# A helical minibinder against a Cannabis RING-domain protein

The starting design was a 94-residue helical minibinder set against a RING-type domain-containing protein from Cannabis sativa. Every structure and binding effect described here was computed, and none was measured.

Target sequence: MAMVYHGNCFEILMQTTHSAIEQKHSRGDSNSDTNIQFKINFIYQTKHIIGYGHGHICKNNSSDRRIISHFKINEPVEATAPLINQSTILTSFTTSYLLLESTLSSIGLDEYPTIKIRIIESLAIHCQKLMDEGRVVVEEGRLIVIPVTVKIDRSIYTWMCECRRCILKYNNRILKYLDRCTVDGEGGTCTVCLDEFQVGSEVLRIPHCAHIFHKNCIVAWLQRSLTCPVCRSQLVPDCMLSLR

Starting design: FLSDDEIRSAAALFERFEAAVKSENTPQSYRLLKRLAREMLAALDHEEEEQEEFDLRDPELEALIARFRRKLEEAKEEAEEQEEEAEERERRRR

Predicted starting complex, target first:
Amino acid sequence: MAMVYHGNCFEILMQTTHSAIEQKHSRGDSNSDTNIQFKINFIYQTKHIIGYGHGHICKNNSSDRRIISHFKINEPVEATAPLINQSTILTSFTTSYLLLESTLSSIGLDEYPTIKIRIIESLAIHCQKLMDEGRVVVEEGRLIVIPVTVKIDRSIYTWMCECRRCILKYNNRILKYLDRCTVDGEGGTCTVCLDEFQVGSEVLRIPHCAHIFHKNCIVAWLQRSLTCPVCRSQLVPDCMLSLR
Amino acid sequence: FLSDDEIRSAAALFERFEAAVKSENTPQSYRLLKRLAREMLAALDHEEEEQEEFDLRDPELEALIARFRRKLEEAKEEAEEQEEEAEERERRRR
């Protein structure tokens, strides 16, 4: 028996190659200010990872081993944003977000507002660091274009985990689905333990097949099988199995 | 599922974002704060709908989500008030 987990993990990496920094002659022979612009190229890559073993959610359990059984890497999606000036990217999150939002949407990040915020925040930090390090050569009256590559890696995980903690969480969900009832007359026999039901004891009934069991007996059974011990019908609707 | 770490990361990020918006203190910055809080609340609602059939969430995680949801609602309401004040300040400059 295995629990199936789905997850997303985003990694964001900022890169600048100093040899790719361009200096262009500006038409501004009347000012002494340097015009610094950032040319931001986004690369968004998605990969699917299917694995067995202890997932991120389960790392507190007895099994630490992870086995990657399959993964697929999709073709990256790229887009280049309009140039954004130094003062905007370094001092205004609001203006930066609004200027870059349509480009981020064009590569498929519409539904991830936290990721978009992270990208803008990280970009401002990266650009500030570039300016602080002093490796950008500034000449008056020049347009300086600094290329920045933003790599966004999305990992879509499907983990199958057989650890006891995950099995117990799943079993608790199943137990909430079962009807609780008290034996108030001569009952039959629990097919798990083969003992008779005692009057006044609490038993669990499967709603769709009506078979009954001692609580501890059905709990122990569920560690091995998600089927009724009597009729073998599935205890869980197919849509809850998550393996498709 | 959102893990404890994922919820904590989102909450911390939102706090930094909220601070940046308040520092800028313009009608536009408060409009963005309000919009993004709304989008994050919608994302939390969508996650909750997907979990209804498979509710295995930790009570601690549920408490974290509830706190984050309240923070987003409060920030949205405050941003609406702050937007109005910021618009008034801009009118007075004229």
């Amino acid at each position: 028996m295995a629990m199936v987990y789905h997850g997303n993990c985003f990694e964001i990496l900022m890169q600048t190659t100093h040899s790719a920094i361009e200096q262009k002659h500006s038409r501004g022979d009347s000012n002494s200010d340097t015009n610094i612009q950032f040319k931001i190229n986004f690369i968004y890559q998605t990969k699917h990872i299917i694995g067995y073993g202890h997932g991120h959610i389960c790392k507190n359990n007895s099994s630490d081993r992870r086995i990657i059984s399959h993964f697929k890497i999709n073709e990256p999606v790229e887009a280049t944003a309009p140039l954004i000036n130094q003062s905007t990217i370094l001092t205004s999150f609001t203006t930066s977000y609004l200027l870059l939002e349509s480009t981020l949407s064009s590569i498929g990040l519409d539904e991830y507002p936290t990721i978009k915020i992270r990208i803008i925040e990280s970009l401002a930090i990266h650009c500030q660091k570039l300016m602080d390090e002093g490796r950008v050569v500034v000449e008056e009256g020049r347009l300086i274009v600094i290329p920045v590559t933003v790599k966004i890696d999305r990992s879509i995980y499907t983990w199958m985990c057989e650890c006891r903690r995950c099995i117990l969480k799943y079993n608790n969900r199943i137990l909430k689905y079962l009807d609780r009832c008290t034996v108030d007359g001569e009952g039959g026999t629990c097919t798990v333990c083969l003992d008779e039901f005692q009057v006044g004891s609490e038993v669990l009934r499967i709603p769709h097949c009506a078979h009954i069991f001692h609580k501890n007996c059905i709990v122990a059974w569920l560690q091995r099988s998600l089927t009724c011990p009597v009729c073998r019908s599935q205890l869980v609707p197919d849509c809850m199995l998550s393996l498709r | 599922f959102l893990s404890d770490d994922e919820i904590r990361s989102a909450a911390a990020l939102f706090e930094r974002f909220e601070a940046a918006v308040k520092s800028e203190n313009t009608p536009q910055s408060y409009r963005l704060l309000k919009r993004l809080a709304r989008e994050m609340l919608a994302a939390l609602d969508h996650e909750e709908e997907e979990q209804e059939e498979f509710d295995l969430r930790d009570p601690e995680l549920e408490a974290l989500i509830a706190r984050f949801r309240r923070k987003l609602e409060e920030a949205k309401e405050e941003a609406e008030e702050q937007e109005e004040e910021a618009e008034e300040r801009e009118r007075r400059r004229r």

The binder's first two helices lay across a largely helical target surface. Binder L13, F17, L32, L36 and M40 covered a mostly nonpolar patch around target F93, Y97, P113 and I117. At its rim, binder E24 hydrogen-bonded to target S92, F93 and T94, while binder R16 and R35 formed salt bridges with target E121 and E101, respectively. The third helix leaned on target R173.

## 1. F17→L, L32→Y, M40→H

Binder F17 had rested on target F93 and I117, L32 on target F93, T94 and Y97, and M40 on target P113 and T114. The calculation strongly disfavored this design against the incumbent, the best design so far, and gave no reliable pose. Reshaping the nonpolar face and adding polar groups probably spoiled its fit, though no single swap could be blamed.

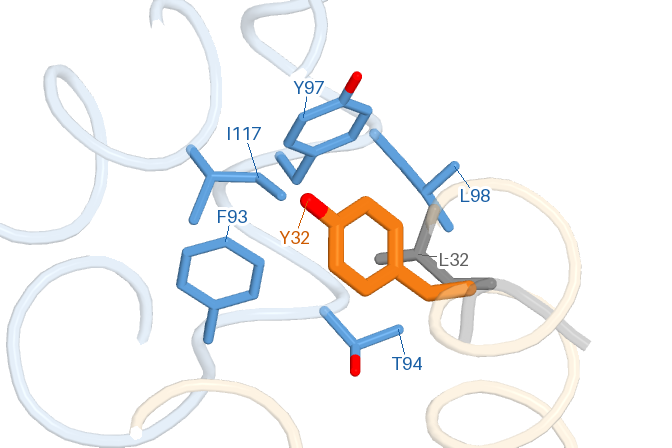
L32→Y overlaid on the earlier pose, with the old side chain gray, the new one orange, and target residues including F93, T94 and Y97 blue. Each close-up shows one of several predicted models, with close polar atoms joined by dashes; only those that persist from model to model count as bonds in the text.

## 2. E24→Y, E39→I, D55→G

Binder E24 had hydrogen-bonded to the backbone of target F93 and T94, E39 had lain against target P113, and D55 had grazed target K176. The result was a far poorer predicted binder and could not be placed with confidence. Tyrosine cannot reproduce a carboxylate's hold on neighboring backbone amides, which may have contributed.

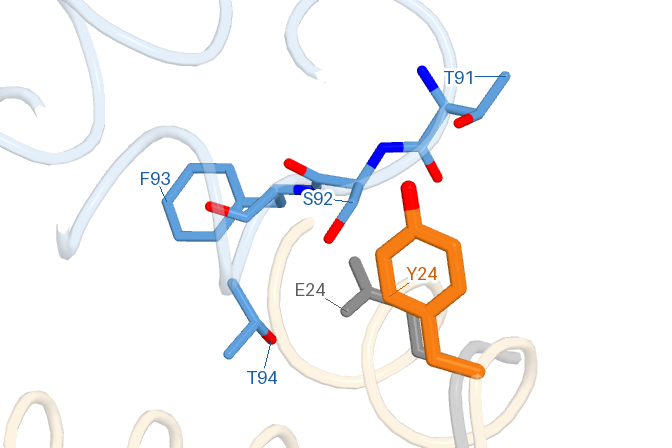
E24→Y overlaid on the earlier pose beside target S92, F93 and T94.

## 3. L13→V, L36→K, D55→E

Binder L13 had contacted target T114, I117 and R118, L36 had met target Y97 and I117, and D55 had brushed target K176. By the model, this design was much less likely to bind. In a shifted pose, V13 kept only target T114, K36 scarcely reached target Y97, and E55 had no lasting partner. Binder R16, L32 and E39 also lost contacts, suggesting that shortening one leucine and replacing another with a charge loosened the whole face.

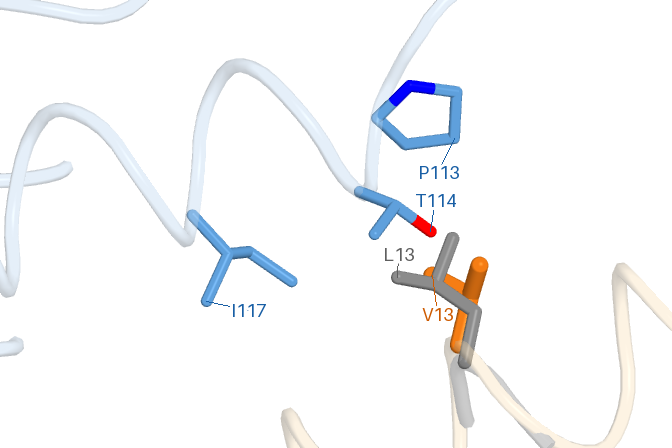
L13→V near target P113, T114 and I117, with the old binder overlaid on the new pose.

## 4. S3→T, L36→D, L56→M

Binder S3, in a loop, had no steady partner, whereas L36 sat against target Y97 and I117, and L56 against target R173. The design was heavily disfavored by the calculation, and no dependable pose emerged. The cost of burying aspartate against nonpolar side chains was the likeliest cause.

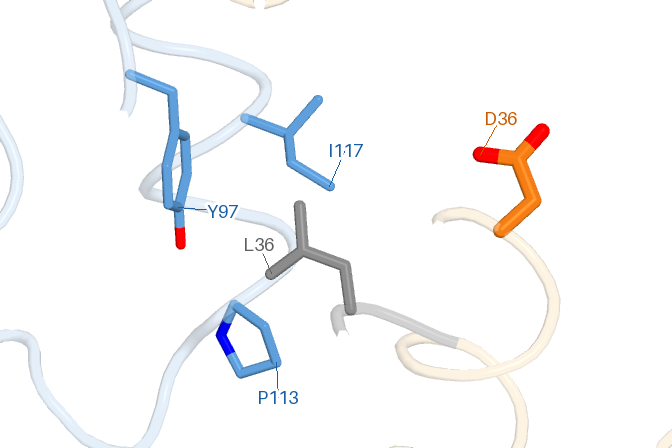
L36→D overlaid on the earlier pose among target Y97, P113 and I117.

## 5. L13→F, R35→K

Binder L13 had nestled against target T114, I117 and R118, and R35 had paired with target E101. These swaps made a much poorer predicted binder, with an uncertain placement. Both preserved chemical class, so shape may have mattered: phenylalanine is bulkier than leucine, and lysine lacks arginine's broad hydrogen-bonding edge.

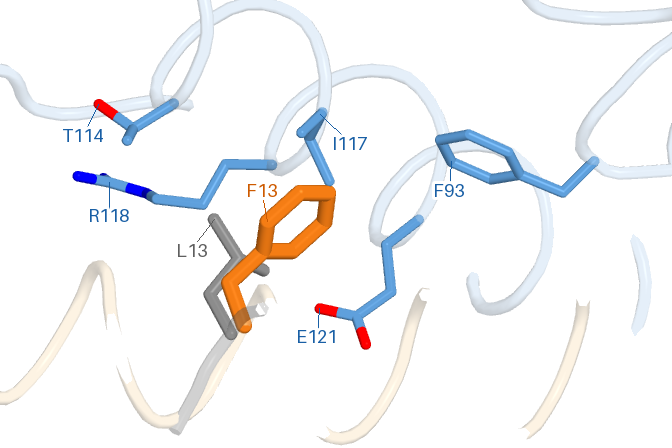
L13→F overlaid on the earlier pose near target T114, I117 and R118.

## 6. E24→Y, F54→M

Binder E24 had bonded to target S92, F93 and T94, while F54, on the third helix, lay against target R173. Binding became far less likely by the model, which settled on no trustworthy pose. This second loss involving Y24 pointed toward the glutamate's hydrogen bonds, although the swap again had company.

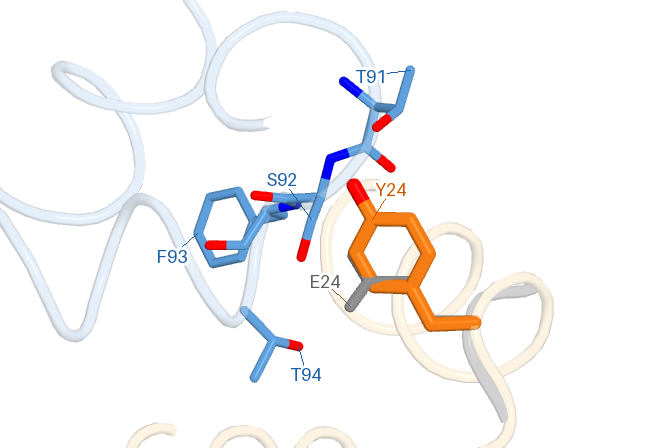
E24→Y superimposed on the earlier pose next to target T91, S92, F93 and T94.

## 7. R16→E, Q28→R, L32→K

Binder R16 had paired with target E121, Q28 had touched target T94 and L98, and L32 had covered target F93, T94 and Y97. The calculation disfavored the combination by a wide margin and left its pose unresolved. Plausibly, E16 repelled target E121, while the new positive charges suited the nonpolar surface poorly.

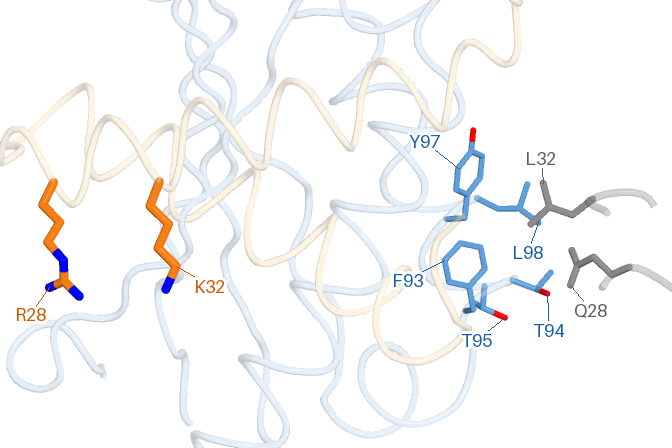
L32→K and Q28→R overlaid on the earlier pose near target F93, T94, Y97 and L98.

## 8. R35→F, F54→P

Binder R35 had supplied the salt bridge to target E101, and F54 the packing against target R173. A far poorer predicted binder resulted, without a credible pose. Phenylalanine could not keep the charge pair, and proline may have disturbed the third helix.

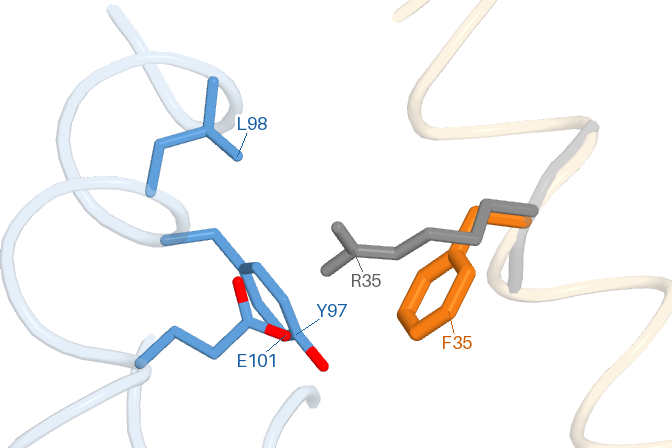
R35→F overlaid on the earlier pose beside target Y97, L98 and E101.

## 9. L13→F, S29→K, F54→M

Binder L13 had met target T114, I117 and R118, the small S29 had abutted target T94, and F54 had met target R173. The model rated this design much less likely to bind and could not position it reliably. Crowding at binder positions 13 and 29 was a possible reason.

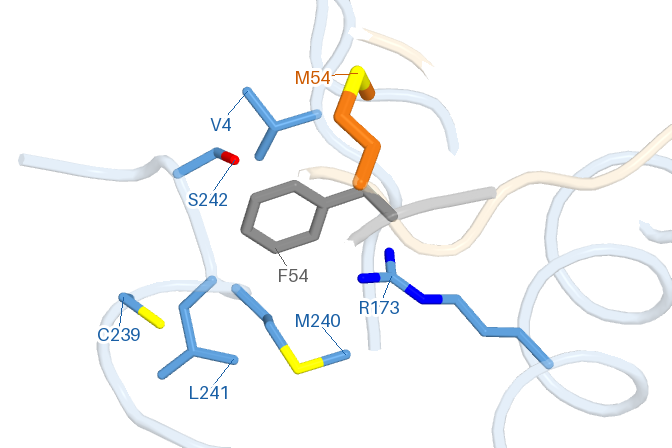
F54→M overlaid on the earlier pose near target V4, R173 and M240.

## 10. D5→E, L13→A, L32→K

Binder D5 had only skimmed target K59, but L13 and L32 had covered the patches around target I117 and F93, respectively. This design was sharply disfavored by the calculation, leaving the start as the incumbent. No pose was convincing, perhaps because alanine removed nonpolar bulk and lysine brought charge to the target's aromatic rings.

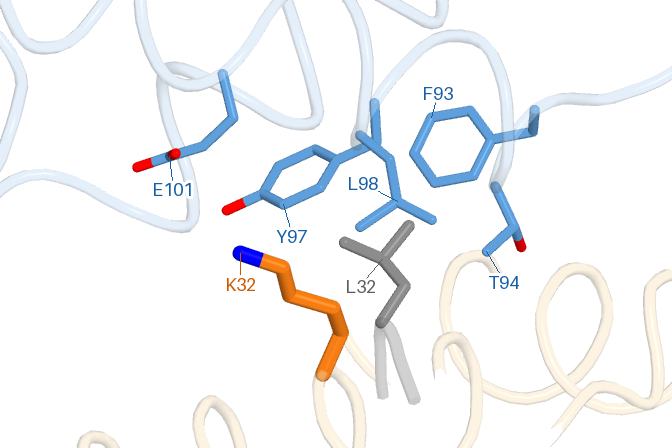
L32→K among target F93, T94, Y97, L98 and E101.

## 11. A20→K, F54→Y

Binder A20, on the first helix, had hardly reached target F93, and F54 had rested on target R173. The calculation favored the pair, and this design became the incumbent. In an adjusted pose, K20 lay against target F93 and formed a salt bridge with target E121, while Y54 added a hydrogen bond to its packing on target R173. Lysine's nonpolar stem and charged tip seemed well suited to the patch's edge, but either swap could have supplied the gain.

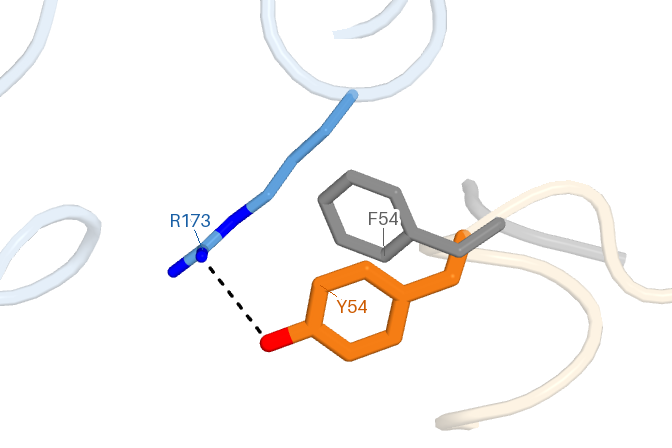
F54→Y beside target R173, with the old binder overlaid on the new pose.

## 12. F17→M, S29→A

Binder F17 had contacted target F93 and I117, and S29 target T94. The design was about as likely to bind, by the model, and the incumbent stayed. Both new residues kept those partners. As the pose moved, binder V21 replaced K20 against target F93, and binder E24 gained a hydrogen bond to target S92. Apparently neither the ring at 17 nor the hydroxyl at 29 was essential.

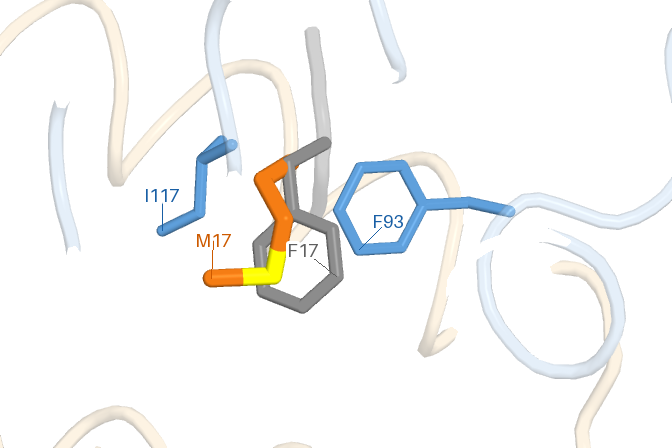
F17→M against target F93 and I117.

## 13. A43→E, H46→R, E50→S

On the binder's second helix, A43 had lacked a steady partner, while H46 and E50 had lightly brushed target R244. The swaps yielded a better predicted binder, and all were carried into the new incumbent. E43 lay against target P113 and hydrogen-bonded to the backbone and side chain of target T114; R46 bonded to the backbone of target E111; S50 made no stable contact.

The pose shifted, separating binder M40 from target T114 and binder Y54 from target R173. The new bonds, where a target loop entered a helix, probably outweighed those losses, though no swap was tested alone.

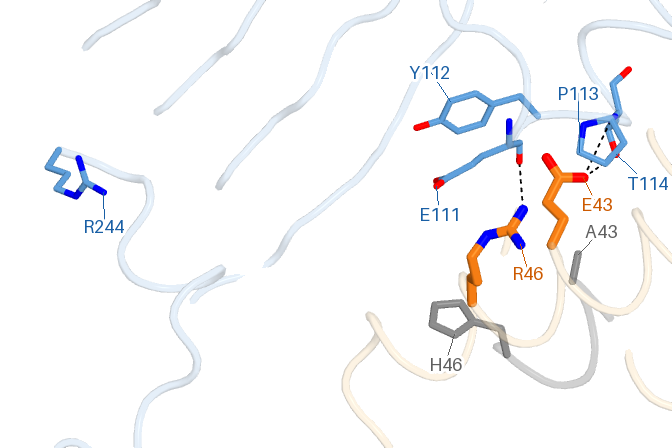
A43→E and H46→R near target E111, P113 and T114.

## 14. S3→T, S9→E, Y54→F

Binder S3 and Y54 had no persistent contacts in the incumbent, and S9 just reached target R118. The calculation neither favored nor disfavored the design, so it was set aside. After a shift in pose, T3 grazed target Y5, F54 grazed target M3, V4 and R173, and E9 held nothing steadily. These positions appeared peripheral.

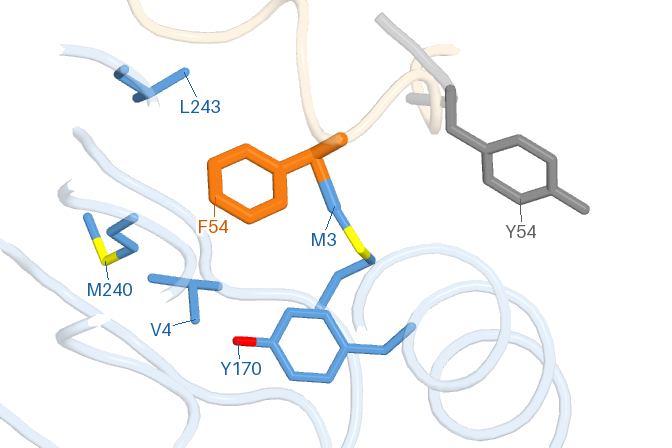
Y54→F near target M3, V4 and Y170, with the old binder overlaid on the new pose.

## 15. F14→Y, R46→Q, D55→G

Binder F14 had no regular partner, R46 bonded to the backbone of target E111, and D55 now formed a salt bridge with target K169. This was a comparable predicted binder, and the incumbent remained. Y14 brushed target I117, while Q46 and G55 lost their partners. The shifted pose cost binder R16, L32 and E43 some contacts, but brought binder F17 to target I120 and binder K20 to target T91. The gains may have offset the losses.

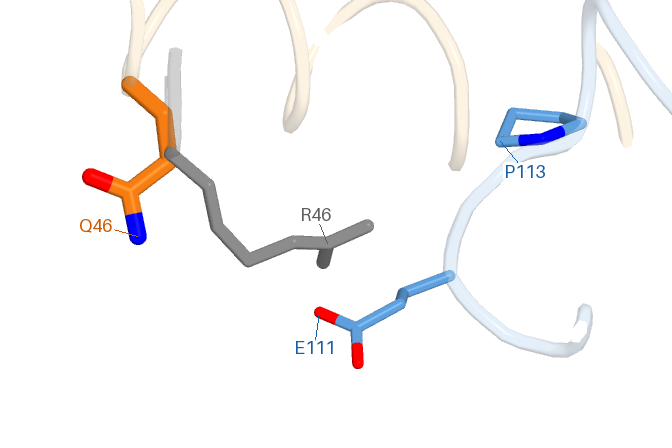
R46→Q beside target E111 and P113.

## 16. S9→K, E52→W, D55→Q

Binder S9 had skimmed target R118, the loop residue E52 had skimmed target M3, V4 and Y5, and D55 had paired with target K169. The modelled likelihood of binding hardly changed, and the swaps were not kept. None of the new side chains held a steady contact, although the pose moved and binder Y54 met target H6. The salt bridge again seemed dispensable.

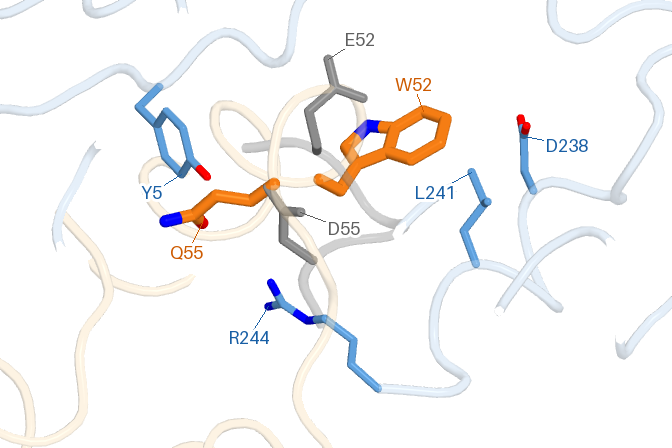
E52→W and D55→Q near target Y5, D238, L241 and R244, with the old binder overlaid on the new pose.

## The final design and the target's preferences

Design 13 was the best predicted binder overall, carrying A20→K, A43→E, H46→R, E50→S and F54→Y, with a confidently modelled interface.

Final sequence: FLSDDEIRSAAALFERFEAKVKSENTPQSYRLLKRLAREMLAELDREEESQEEYDLRDPELEALIARFRRKLEEAKEEAEEQEEEAEERERRRR

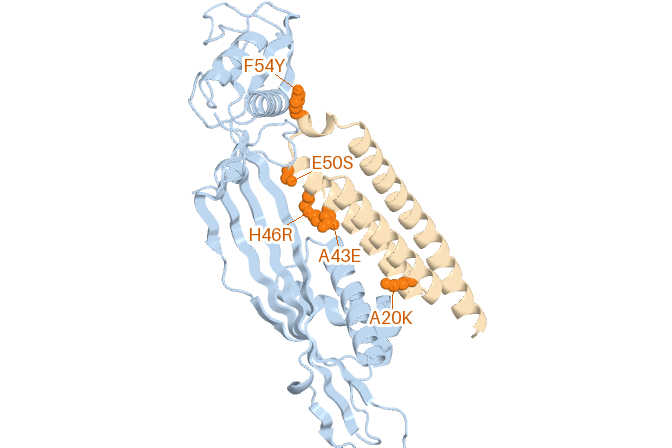
The final complex, with the target pale blue, the binder pale orange, and side chains that differ from the start as orange spheres.

The predictions favored a nonpolar center over target F93, Y97, P113 and I117: leucines at binder positions 13, 32 and 36, phenylalanine or methionine at 17, and the retained M40. Around it they favored matched polar groups. Binder E24 and E43 bonded to the target backbone where helices began, binder R16 and K20 paired with target E121, and binder R35 paired with target E101. Serine or alanine served at binder position 29, while positions 9, 46, 54 and 55 accepted some change.

The designs that the predictions disfavored had resized L13, put charge at 32 or 36, replaced E24 with tyrosine, or altered R16 or R35. Because swaps always came in groups, each warning remained an inference. The predicted gains came from keeping the center intact and adding polar contacts around it.